Interviewer: The target is a bacterial L-2-amino-thiazoline-4-carboxylic acid hydrolase: MRCGCFQGERLTTDAGTKSLKGLKKTLFTLPARMVFEMKILACTDDRLDIDFHYCPLVAAWQSQGATNERIAELCDIAMQGDRGIARSFGCKLELGETIANGYDKCEIRFKRLE

The starting minibinder is: PSEKEKTRKRMLMAMIMFAKERAGDKADEIIKLLKKGDKKSYKKAVKILKEYVPGMLAAVADPFLMLVENQ

A model of the two together, with the target as the first chain:
Amino acid sequence: MRCGCFQGERLTTDAGTKSLKGLKKTLFTLPARMVFEMKILACTDDRLDIDFHYCPLVAAWQSQGATNERIAELCDIAMQGDRGIARSFGCKLELGETIANGYDKCEIRFKRLE
Amino acid sequence: PSEKEKTRKRMLMAMIMFAKERAGDKADEIIKLLKKGDKKSYKKAVKILKEYVPGMLAAVADPFLMLVENQ
Repeated sequence: MRCGCFQGERLTTDAGTKSLKGLKKTLFTLPARMVFEMKILACTDDRLDIDFHYCPLVAAWQSQGATNERIAELCDIAMQGDRGIARSFGCKLELGETIANGYDKCEIRFKRLE
Repeated sequence: PSEKEKTRKRMLMAMIMFAKERAGDKADEIIKLLKKGDKKSYKKAVKILKEYVPGMLAAVADPFLMLVENQ
């Protein structure tokens, strides 16, 4: 699914910039932080580091009876949109630990490319 | 309330707030549909909302429909 690239273009237009501060302001707003229980660890021009302590995607897939293996697969597919957003801002999205893989949090890392 | 119901309520509230923040002229329509609360109205609201909400935030809408589909 290529929806992330389209959404990324909308985000850069709304922010008026490709800065990671702009991305944080437009994508990681208060409602998003509430839903995913986000903790912003760093936000500079070169990196945006966020931990998510709750994942509604995993919770919904679990409620439908999906196996742990299926949930990990679905999570990876869902993250393709976020990878597209990162590319639109000139960044690479790197994932650390994830709730979908059985950890306590999702480690979301945007890193400036050039 | 159950964890499933807590999750559904969080997603619903987030979609209302996202609509107010991002959907401009369409916000009232989305919110009216979300408040009506039947499956058809939720699907319509989500379809409209996805045109305005960033990709990660749109990822809330699909899990919400999955929870609603299962009652």

How does it sit?

Designer: Every structure and outcome here is computed, not measured. The binder's first helix lies along target P31, V35 and P56, with binder R10 forming a salt bridge to target E37. Its fourth helix covers target F36, L57 and A60.

Interviewer: Does the binder swap E3->F reduce its hold on the target?

Designer: No, the predicted hold is about the same. Glutamate in the first helix has no steady contact, and phenylalanine reaches target A59 without evident benefit. The starting design remains the incumbent, our best so far.

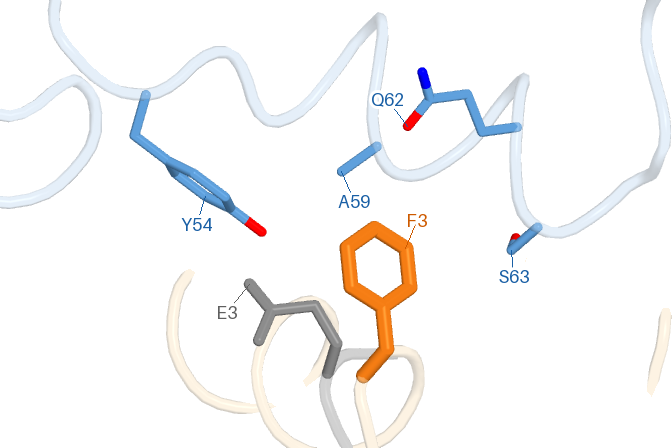
E3->F near target A59, with the old side chain gray, the new one orange and target residues blue. Only one of the repeated predictions is pictured each time, with dashes for its possible hydrogen bonds; the text counts only contacts that most of the models share.

Interviewer: Do E21->T, V53->A and M66->L together strengthen or weaken binding?

Designer: Neither; predicted binding stays similar, so they are dropped. The pose shifts, and position 21 trades target T29 and P31 for L11 and L27. Loop residue 53 loses its backbone hydrogen bond to target Q7, while L66 keeps only packing against target Q64. New contacts from binder K6 and R10 may compensate.

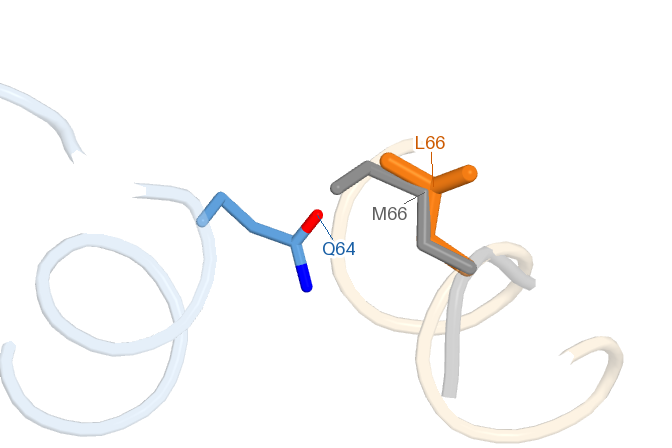
M66->L beside target Q64, with the old binder laid onto the new pose.

Interviewer: Would E3->P, R10->M and E21->I bind any differently from the incumbent?

Designer: Yes, more weakly, the prediction says, and no reliable pose emerges. These first-helix swaps remove side chains that bond to target E37 and T29, but no single swap can be blamed.

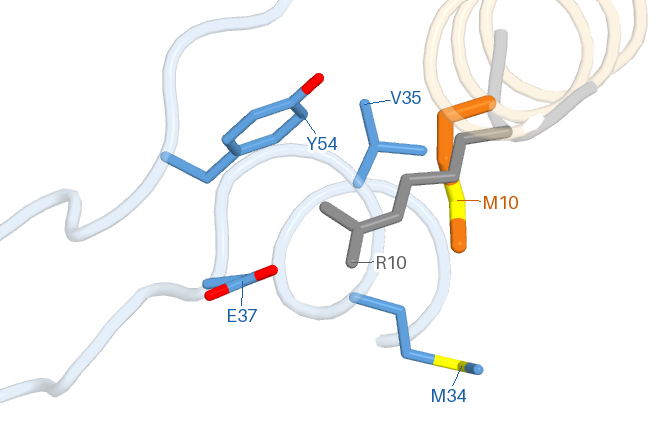
R10->M near target V35, E37 and Y54.

Interviewer: Do E21->A, P54->H and N70->D loosen the hold?

Designer: Yes, the modelled hold is reduced, with the placement uncertain. Alanine cannot make E21's hydrogen bond to target T29, and histidine may suit target L11 and L27 less than the loop's proline does. Binder N70 only grazes the target to begin with. Their effects cannot be separated.

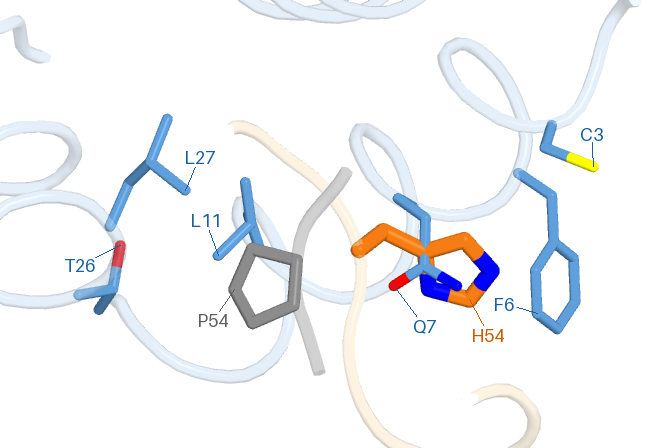
P54->H near target L11 and L27, with the variant laid onto the earlier pose.

Interviewer: Is the variant with R22->G, P63->F and M66->K stronger or weaker?

Designer: It is predicted to be weaker, without a dependable pose. Glycine removes a salt bridge to target D14. In the fourth helix, bulk arrives where proline meets target L57, and charge where methionine meets target A60 and W61. Any of these could hurt.

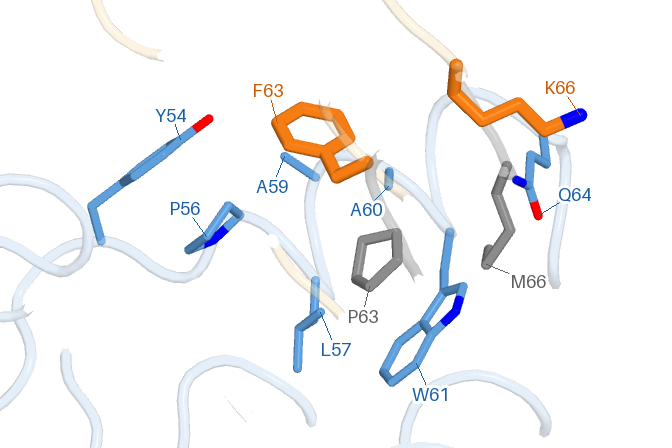
P63->F and M66->K near target L57, A60, W61 and Q64.

Interviewer: Would N70->T change anything?

Designer: Essentially nothing in predicted binding. Both polar residues merely brush target Q64 from the end of the fourth helix, so the incumbent stays.

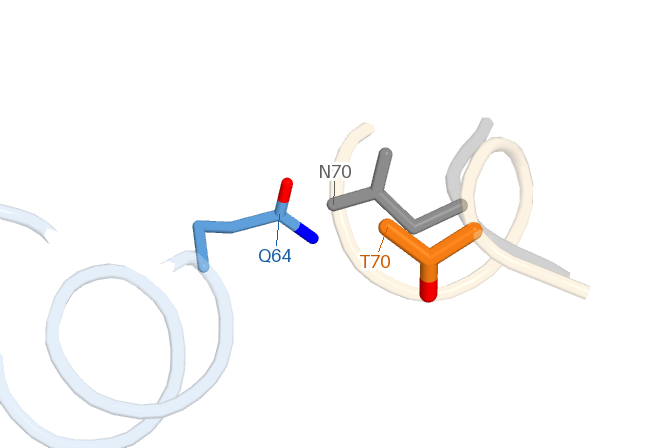
N70->T beside target Q64.

Interviewer: Does M56->I weaken the grip?

Designer: No, the predicted grip becomes firmer, making this the incumbent. Early in the fourth helix, methionine lies against target F28, F52 and D82. Isoleucine instead meets F36, A78 and M79, keeps D82 and adds a backbone hydrogen bond to it. The shorter, branched chain may seat better in this hydrophobic patch. The first helix adjusts too: binder R10 bonds to target V35's backbone, and binder M11 moves from target P56 to A60.

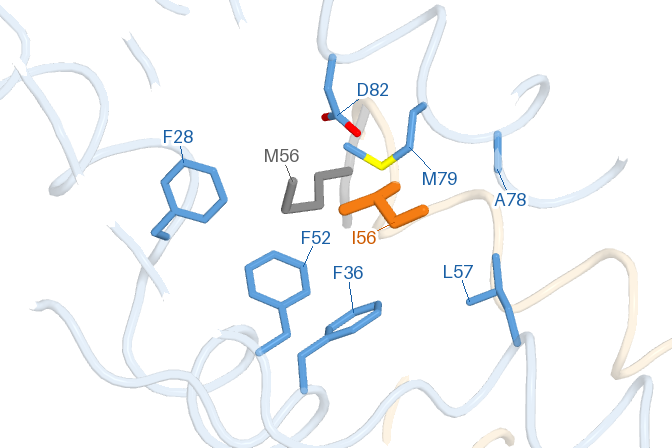
M56->I among target F36, A78, M79 and D82.

Interviewer: Does R10->A strengthen or weaken binding?

Designer: It is predicted to weaken it greatly, leaving no trustworthy pose. The arginine bonds to target V35's backbone, pairs with E37 and rests on Y54. Alanine is too short for those jobs, which suggests this position anchors the first helix.

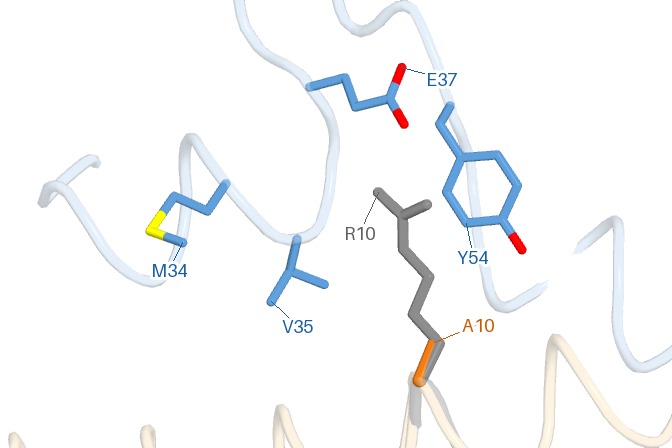
R10->A near target V35, E37 and Y54, with the variant laid onto the earlier pose.

Interviewer: Would L67->S bind differently?

Designer: Yes, more weakly in the prediction, so leucine stays. From the fourth helix it covers target A60 and Q64, whereas small, polar serine makes no lasting contact. Losing that nonpolar cover probably costs binding.

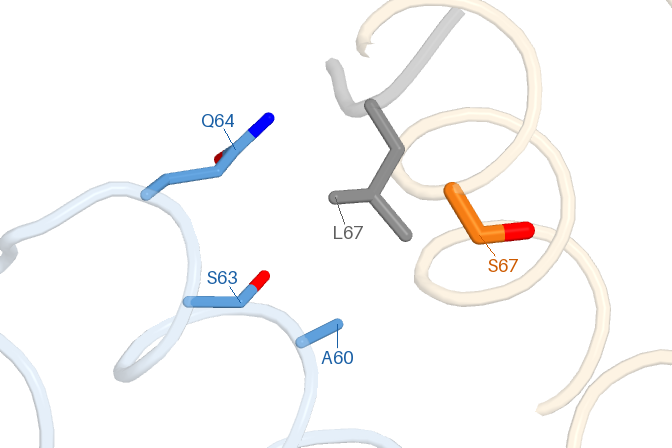
L67->S near target A60 and Q64.

Interviewer: Does M11->L reduce the hold?

Designer: No, the computed hold becomes much firmer, and this is the new incumbent. Methionine in the first helix touches target A60; leucine settles against P56, and binder T7 gains a hydrogen bond to target S63. A less flexible hydrophobic chain may fit the proline ring better, though the contacts hardly explain so large a gain.

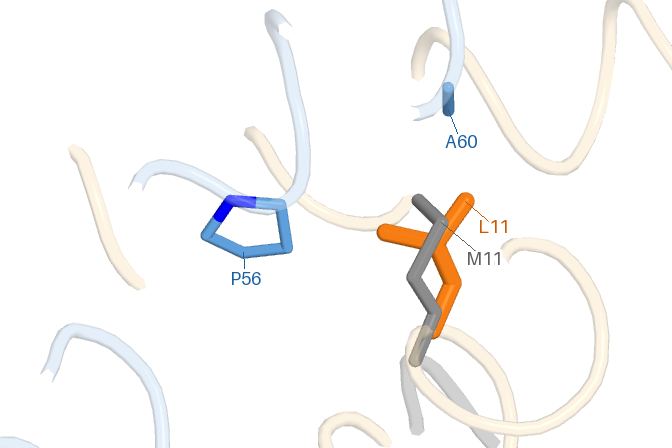
M11->L near target P56 and A60.

Interviewer: Is K4->S stronger or weaker?

Designer: Neither; predicted binding is much the same, and the swap is dropped. Near the binder's start, lysine rests on target S63, while serine just skims S63 and Q64. That packing seems dispensable.

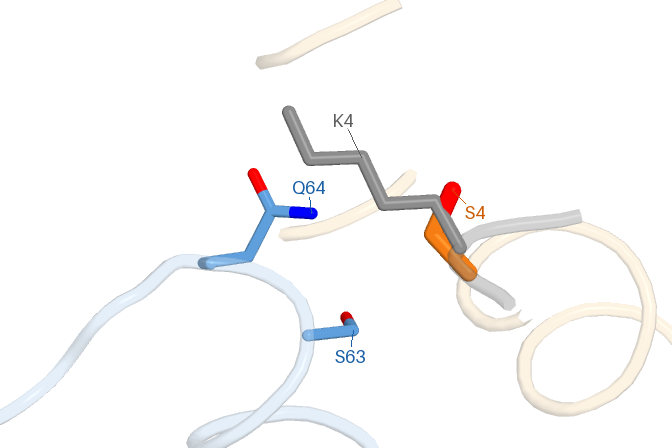
K4->S near target S63 and Q64.

Interviewer: Would K4->Y, E51->D and P63->V together bind any differently?

Designer: Yes, more strongly by prediction, and all three enter the incumbent. Y4 only grazes target S63 and Q64. Position 51, in the third helix, trades packing on target R2 for a backbone hydrogen bond to target R10. V63 keeps proline's contacts with target L57 and W61 but loses A60 and Q64, while binder N70 gains a hydrogen bond to target Q64. Valine generally suits a helix interior better than proline, but the credit belongs to the trio.

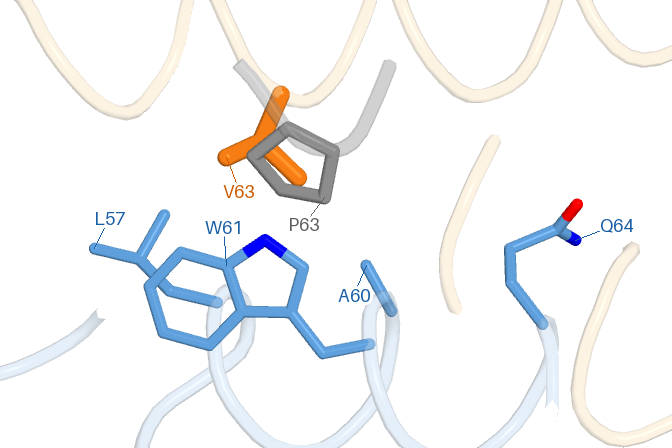
P63->V near target L57, A60, W61 and Q64.

Interviewer: Does R10->Y loosen the hold?

Designer: No, the predicted hold is essentially unchanged, and arginine stays. Tyrosine gives up the salt bridge to target E37 and the bond to M34's backbone. It keeps the bond to V35's backbone and lies against V35, Y54 and P56. Given the alanine result, reach and hydrogen bonding seem to matter more than charge.

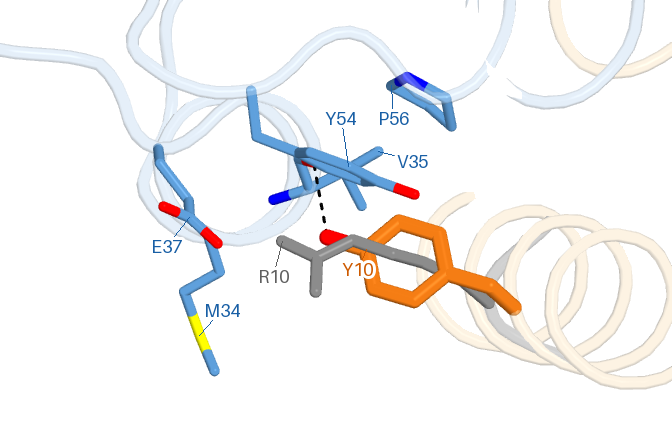
R10->Y among target M34, V35, E37, Y54 and P56.

Interviewer: Does D51->S strengthen or weaken binding?

Designer: Neither, as modelled, so aspartate remains. Both make the backbone hydrogen bond to target R10, which apparently needs no acidic side chain.

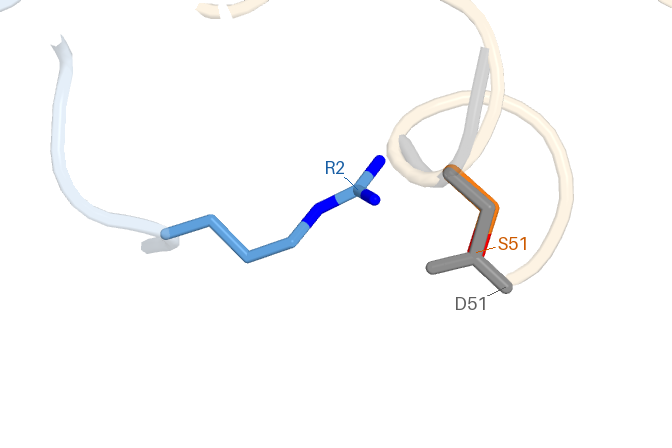
D51->S near target R2.

Interviewer: Would A59->L make a difference?

Designer: Yes, weaker predicted binding, so it is dropped. Alanine in the fourth helix hardly reaches target L57 and A78. Leucine presses on both, but binder I56 loses target A78 and M79. The added bulk seems to displace a more useful neighbor.

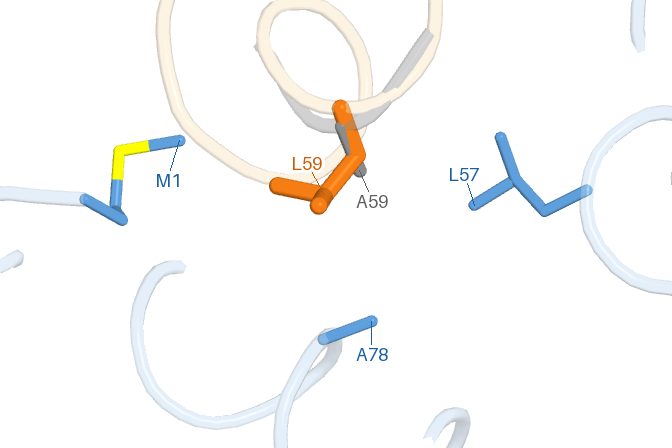
A59->L near target L57 and A78.

Interviewer: Does L11->I reduce the hold?

Designer: No, the predicted hold is about equal, and leucine stays. Both rest on target P56, so either branched hydrophobic chain appears to serve.

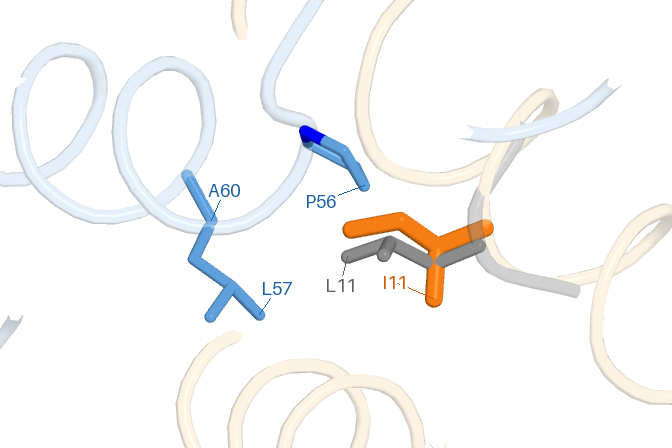
L11->I near target P56, L57 and A60.

Interviewer: Which design is best overall?

Designer: The one carrying K4->Y, M11->L, E51->D, M56->I and P63->V, with a confidently modelled interface and far better predicted binding than the start: PSEYEKTRKRLLMAMIMFAKERAGDKADEIIKLLKKGDKKSYKKAVKILKDYVPGILAAVADVFLMLVENQ

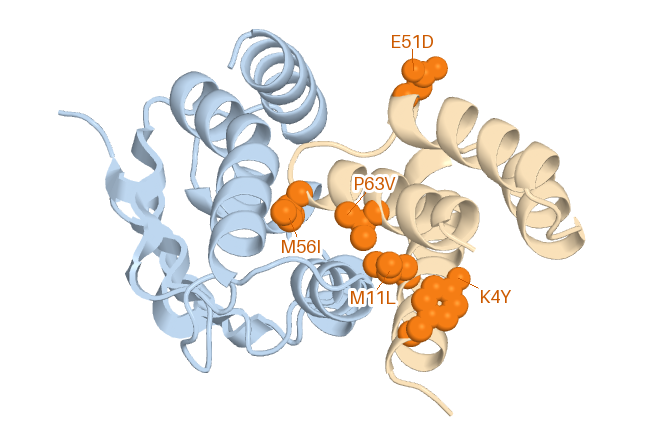
The final complex, with the target pale blue, the binder pale orange and side chains that differ from the start as orange spheres.

Interviewer: What does this target want from a binder?

Designer: The predictions favor branched hydrophobic side chains: leucine or isoleucine at binder position 11 against target P56, isoleucine at 56 against target F36, A78 and M79, and leucine at 67 over target A60. Position 10 needs a large side chain, arginine or tyrosine, that reaches target Y54 and bonds to V35's backbone. Binder F18, E21, P54, L57, V60 and V63 also line the interface, though none is varied alone. Positions 3, 4, 51 and 70 tolerate the single swaps tried. The predictions argue against alanine at 10, a small polar residue at 67, and bulk at 59 that crowds binder I56.